The target is the sugar 3,4-ketoisomerase QdtA cupin domain-containing protein from Adhaeribacter.

Target sequence: MLEPRIWEPEPVLFAADFAGDKNRGYLVSTQQAANLPFTIRRVFWSFGMREDLNKGEHAHRLDQKILVALQGQVVIQTETTQIRQFNLDSPFQALYVPALCWIKLRYSPASILLAFSSTDYAEADYIRNYAEFKQLRQLRNL

Starting minibinder: MSLSEEEAKEMMEEAREMKKEAKEEGDEEKRSEAILMAAFAVVNLVFVGALPNYPGDFDAEDF

Folding the sequences together gives this model.
Amino acid sequence: MLEPRIWEPEPVLFAADFAGDKNRGYLVSTQQAANLPFTIRRVFWSFGMREDLNKGEHAHRLDQKILVALQGQVVIQTETTQIRQFNLDSPFQALYVPALCWIKLRYSPASILLAFSSTDYAEADYIRNYAEFKQLRQLRNL
Amino acid sequence: MSLSEEEAKEMMEEAREMKKEAKEEGDEEKRSEAILMAAFAVVNLVFVGALPNYPGDFDAEDF
Repeated sequence: MLEPRIWEPEPVLFAADFAGDKNRGYLVSTQQAANLPFTIRRVFWSFGMREDLNKGEHAHRLDQKILVALQGQVVIQTETTQIRQFNLDSPFQALYVPALCWIKLRYSPASILLAFSSTDYAEADYIRNYAEFKQLRQLRNL
Repeated sequence: MSLSEEEAKEMMEEAREMKKEAKEEGDEEKRSEAILMAAFAVVNLVFVGALPNYPGDFDAEDF
């Protein structure tokens, strides 16, 4: 039995294995999910992205995400109090992205990104204006 | 051992039905299980090189 992980409201890489294997399969994935900082409401995946485009460029008011590069490399820049950069290049590592974290992503050719979200899609949850993002964090003393 | 392509596709279809049932029943726990089942299937499809054949369809979001 694993001790519960304490999740700070900051982006962090962690080891994860959502693939499992035929003998342990789906059960392994559900056991890993039980240690996440949120109950998963959505799953989606992205592929076919152009390498020369920045994607993301937003934050979420409430939504949290877990990101896994299933194939290729996805470079993710995050901003909370500080700016960090993460290279997702293994399906056995994941990036936790808290609410109120500005992200930008760049995909390598043929990369595939798997994402879990804590909320249903809601456009009202997006913060697409960077100045608004910074103002909101300051108002919340973040 | 990971799932075969055929097994992963079957699991994806099962997840879709489970999600539909969960919506009809208002069962959030079942919905969450369906989502994890779909994720497991997707990971295994990628391992066998099949994923361009499976566009995302549990909920869409652009990054």

Every structure and outcome here is computed, and none has been measured.

We begin with the binder swaps S2G, L36Y and F40L, and the mutant ranks about level with the reference, our best design so far. On the binder's second helix, the tyrosine at 36 keeps target A33 but trades Y26 and T30 for the target's L36 and I40. The smaller leucine at 40 stays against target Y26, reaches L27 and leaves A19 and G25, while G2 loses a faint touch with K22. Gains and losses may simply cancel, and the starting design remains the reference.

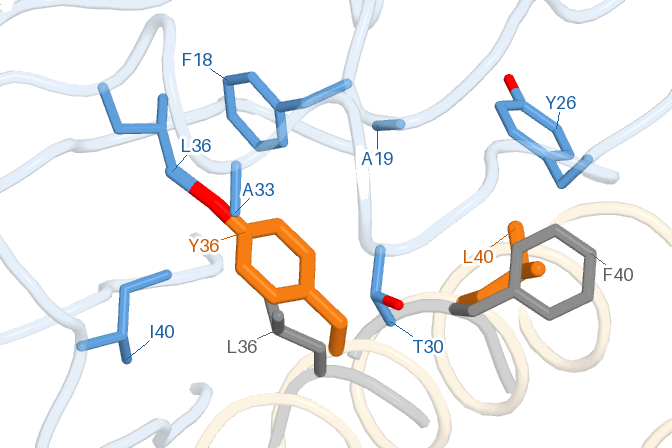
L36Y and F40L near target A19, Y26, A33 and I40, with old side chains gray, new ones orange and target residues blue. Dashes in these pictures mark polar contacts in a single prediction; the text counts only contacts that most of the models share.

With M1K, E28Y and L51T, the mutant comes out far behind in the prediction. In the reference, M1 makes a backbone hydrogen bond with target K22, E28 forms a salt bridge with R41, and L51 rests against W45 and I112. The mutant cannot be placed reliably, but losing a charge pair and shrinking a hydrophobic side chain could both hurt.

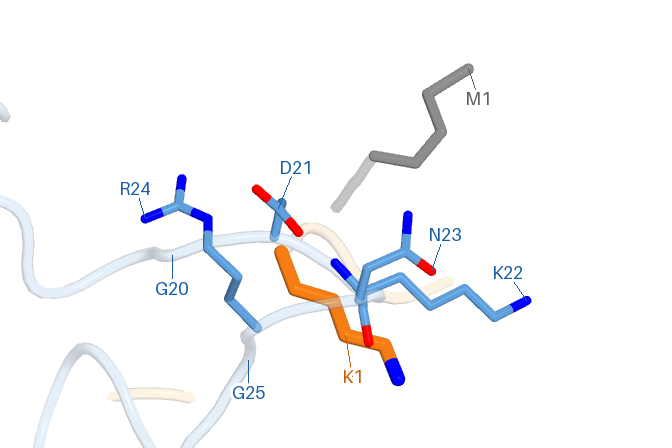
M1K, overlaid on the reference pose, beside target D21, K22 and N23.

L36A, F40L and E61Q together rank worse, and the model is unsure where the binder sits. E61 has no lasting target contact to lose. Leucine at 40 was tolerated beside a large tyrosine, so shrinking both 36 and 40 may leave too little surface against target Y26.

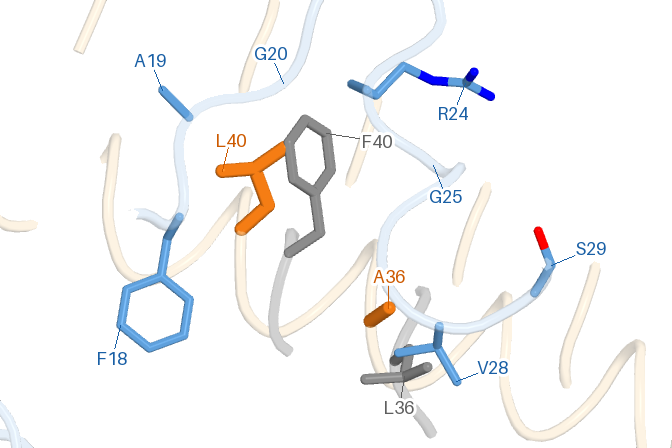
F40L and L36A near target F18, A19, G25 and V28.

Next come E7D, S32R and F58W, which rank far worse, with no dependable pose. Aspartate shortens the first-helix side chain that pairs with target K22. Arginine adds bulk and charge where S32 grazes target T39 and I40, and tryptophan enlarges the loop ring lying on target V43. Any of these could be responsible.

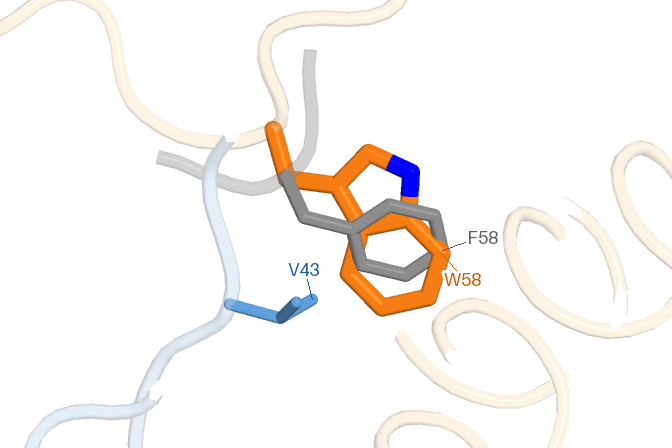
F58W, superimposed on the reference pose, with target V43.

The mutant carrying M1Y, P52I and E61T falls far behind, and its placement is uncertain. The old contacts explain little: M1 bonds to target K22 through its backbone, P52 only brushes target F47, and E61 has no steady partner. Replacing the proline might alter the loop's shape.

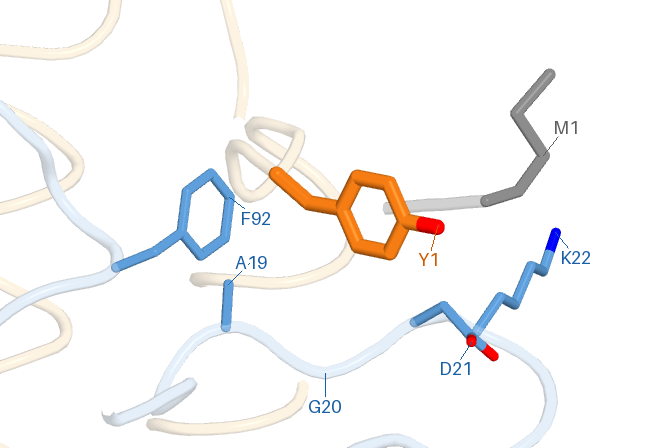
M1Y, laid over the reference pose, near target D21, K22 and F92.

Three swaps in the binder's long terminal loop, L51I, Y54K and A60S, rank far worse and yield no trustworthy complex. Isoleucine changes the branching of the side chain against target W45 and I112, and lysine puts a charge where Y54 skims the target's W45 and F47. A60 only grazes R42 and Y121. This aromatic patch may be sensitive to both shape and polarity.

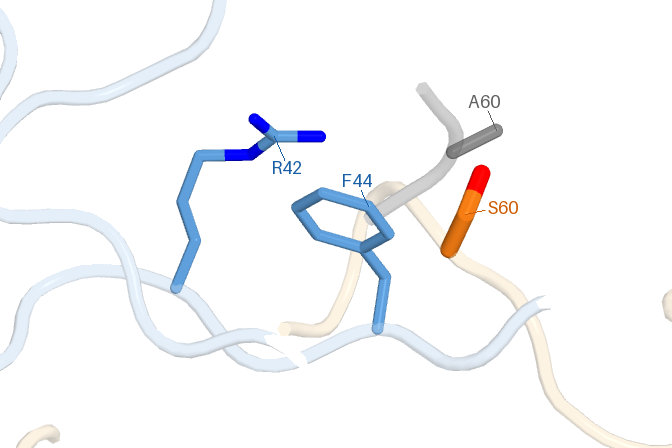
A60S, overlaid on the reference pose, with target R42 and F44.

Pair L36Y with D59L, and the design comes out behind. Y36 lies against target Y26 and I40, giving up T30 and A33. In the loop, leucine cannot keep the salt bridge from D59 to target R42 and merely brushes W45; binder I35 loses R42 as well. Since L36Y appeared in a mutant that held level, the lost charge pair is the likelier cause.

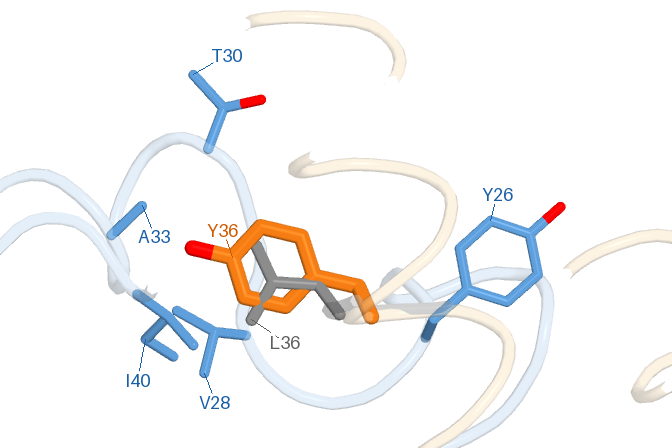
L36Y among target Y26, T30, A33 and I40.

V46K with L51F ranks far worse, leaving the binding pose unresolved. V46, on the second helix, nestles against target L70 and I112, where a lysine's charge would probably be costly. Phenylalanine at 51 could also crowd target W45 and I112.

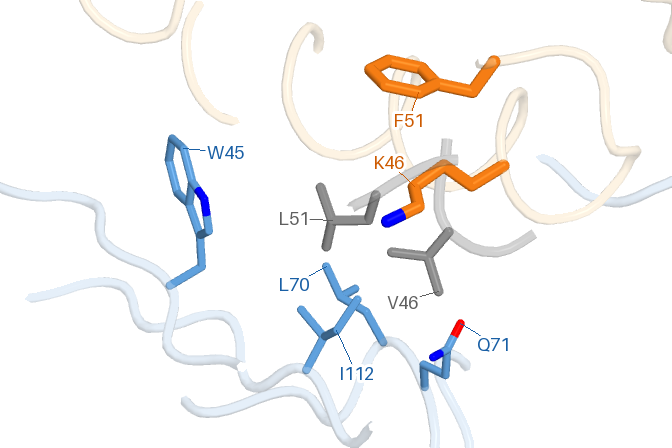
V46K and L51F with target W45, L70, Q71 and I112.

For L36F and P52F, the prediction again puts the mutant far behind, without a clear pose. One ring replaces the leucine against target Y26, T30 and A33, and the other replaces the proline near target F47. Tyrosine could be accommodated at 36, so suspicion leans toward position 52, though neither swap is tested alone.

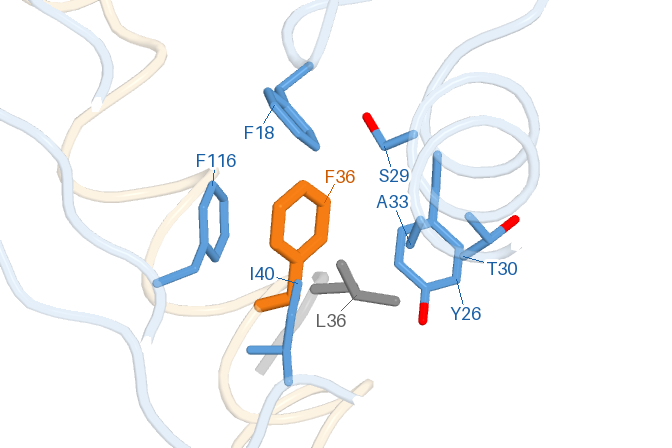
L36F, superimposed on the reference pose, near target Y26, T30, A33 and I40.

M12I and F40M rank worse. On the first helix, isoleucine loses the light touch that M12 makes with target W45. Methionine at 40 keeps target A19 and reaches F18, but lets go of G25 and Y26. Binder M37 also loses Y26, and binder L36 loses T30 and A33, so a looser fit along this stretch may explain the drop.

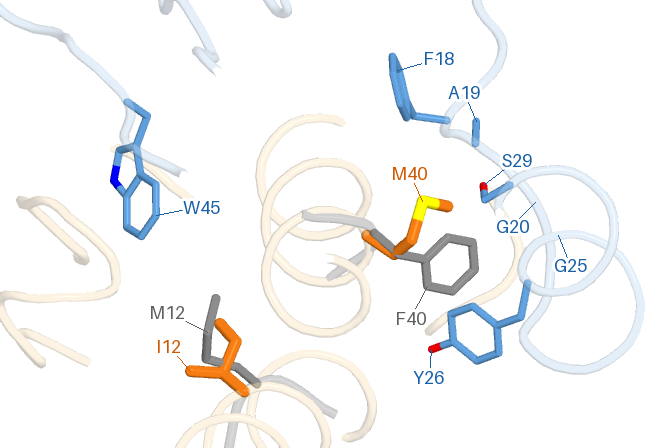
F40M and M12I with target F18, A19, Y26 and W45.

Now F40D and F47K, and the mutant comes out ahead in the prediction. Both phenylalanines of the second helix had leaned on target A19. D40 stays against target Y26 and hydrogen-bonds to its backbone, while K47 gives up P91 and bonds to the backbone of A19. The pose shifts, and binder G56 gains a backbone hydrogen bond with target W45. The target loop's backbone apparently suits polar partners, though we cannot divide the credit. Both swaps enter the reference.

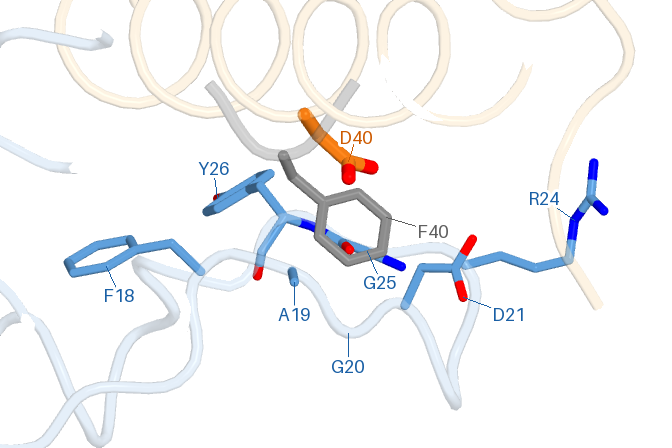
F40D beside target A19, G20, G25 and Y26.

Against this new reference, V42S and P55Q rank far worse, and no convincing pose emerges. Binder V42 sits against target W45, and P55 lightly touches the target's W45 and F47. Making both polar plausibly weakens the cover over those rings.

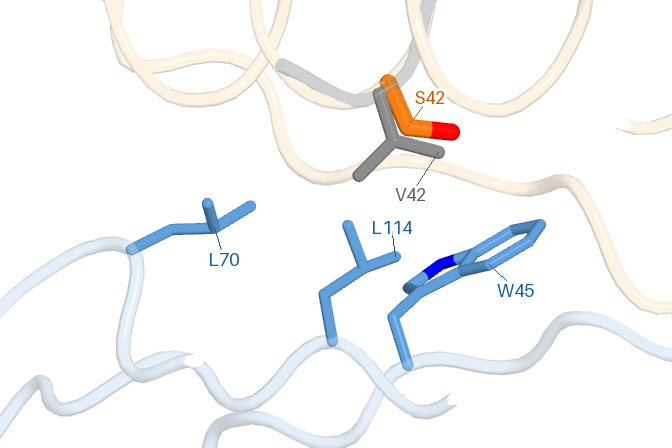
V42S, laid over the reference pose, with target W45, L70 and L114.

S32K and E33K put the design far behind, with its position in doubt. These second-helix residues make only glancing contacts, S32 with target T39 and I40, and E33 with Y26. Added positive charge may be unwelcome near the target's R41 and R42, which would also fit the earlier S32R mutant.

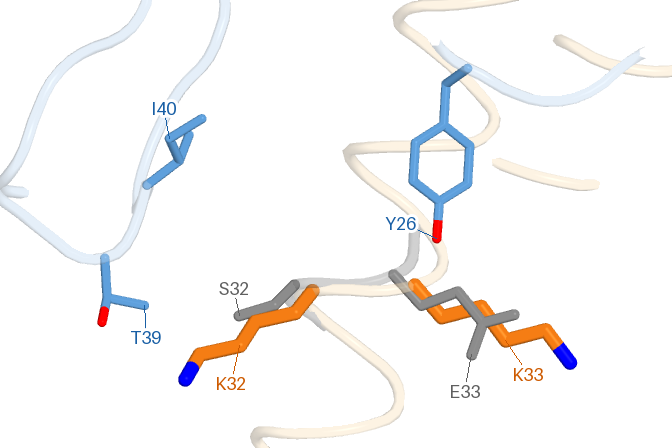
S32K and E33K, overlaid on the reference pose, near target Y26, T39 and I40.

E28R with F58E also ranks far worse and cannot be docked with confidence. Arginine would face target R41 with a like charge where E28 makes a salt bridge. F58 bonds to target V43 through its backbone and covers V43 and W45 with its ring, a hydrophobic role that glutamate is unlikely to fill.

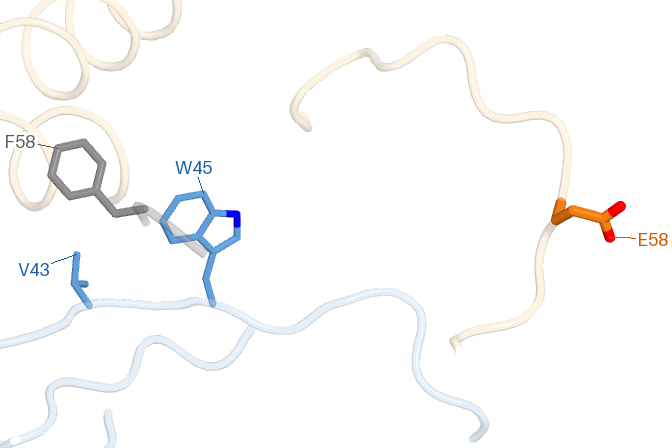
F58E, superimposed on the reference pose, with target V43 and W45.

At the binder's two ends, S2N and F63Q rank better. Neither position holds a steady target contact before or after. Elsewhere, binder P55 gains target S46 and F58 loses W45, so the contacts offer no clear explanation. We keep both swaps.

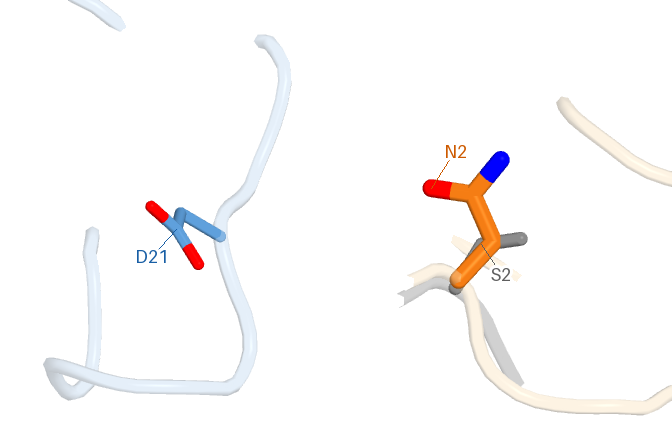
S2N near target D21.

With M12Y, R31Y and P52D, the mutant comes out ahead and becomes the reference. Y12 settles against target W45, which methionine only grazed, and D52 makes fuller contact with target F47 than proline did. Y31 still lies along target R41. It gives up arginine's hydrogen bond to that backbone and its salt bridge with D120, but also removes a close pairing of positive charges. Binder M1 and E7 regain target K22, while I35 loses R41, L51 loses I112 and P55 loses S46. Better aromatic contact and less repulsion could both contribute.

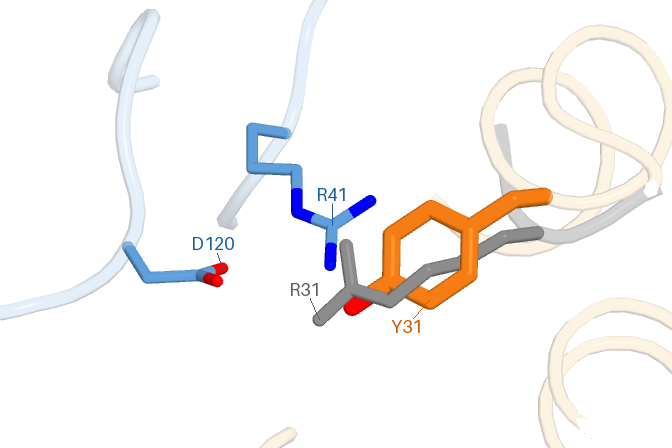
R31Y with target R41 and D120.

That design is the best overall, carrying S2N, M12Y, R31Y, F40D, F47K, P52D and F63Q. It ranks far better than the start, and its interface is predicted with confidence.

Final sequence: MNLSEEEAKEMYEEAREMKKEAKEEGDEEKYSEAILMAADAVVNLVKVGALDNYPGDFDAEDQ

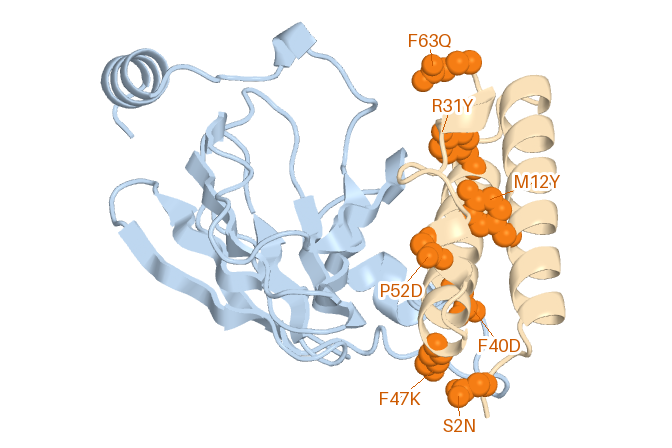
The final complex, with the target pale blue, the binder pale orange and side chains that differ from the start as orange spheres.

So what does this target want? The predictions favor a hydrophobic face on the second helix: binder I35 against target I40 and V43, A39 against F116, V42 against W45, and binder V43 and V46 around L70. They also favor binder Y12, L51 and D52 around target W45 and F47, with G56 and F58 making backbone bonds to the target's W45 and V43.

Beside the target loop from A19 to L27, they favor aspartate at 40 together with lysine at 47, although in the final model only the lysine retains its backbone hydrogen bonding. Acidic side chains suit the target's basic ones: binder E7 meets K22, E28 meets R41, and D57 now meets R42 in place of D59. At 31, the favored design has a neutral tyrosine.

Since the swaps always came in groups, the cautions are inferences. The predictions favor avoiding added positive charge at 28, 32 and 33, polar replacements at 42, 46 and 58, large hydrophobic residues at 52, and any of the tested replacements for leucine at 51.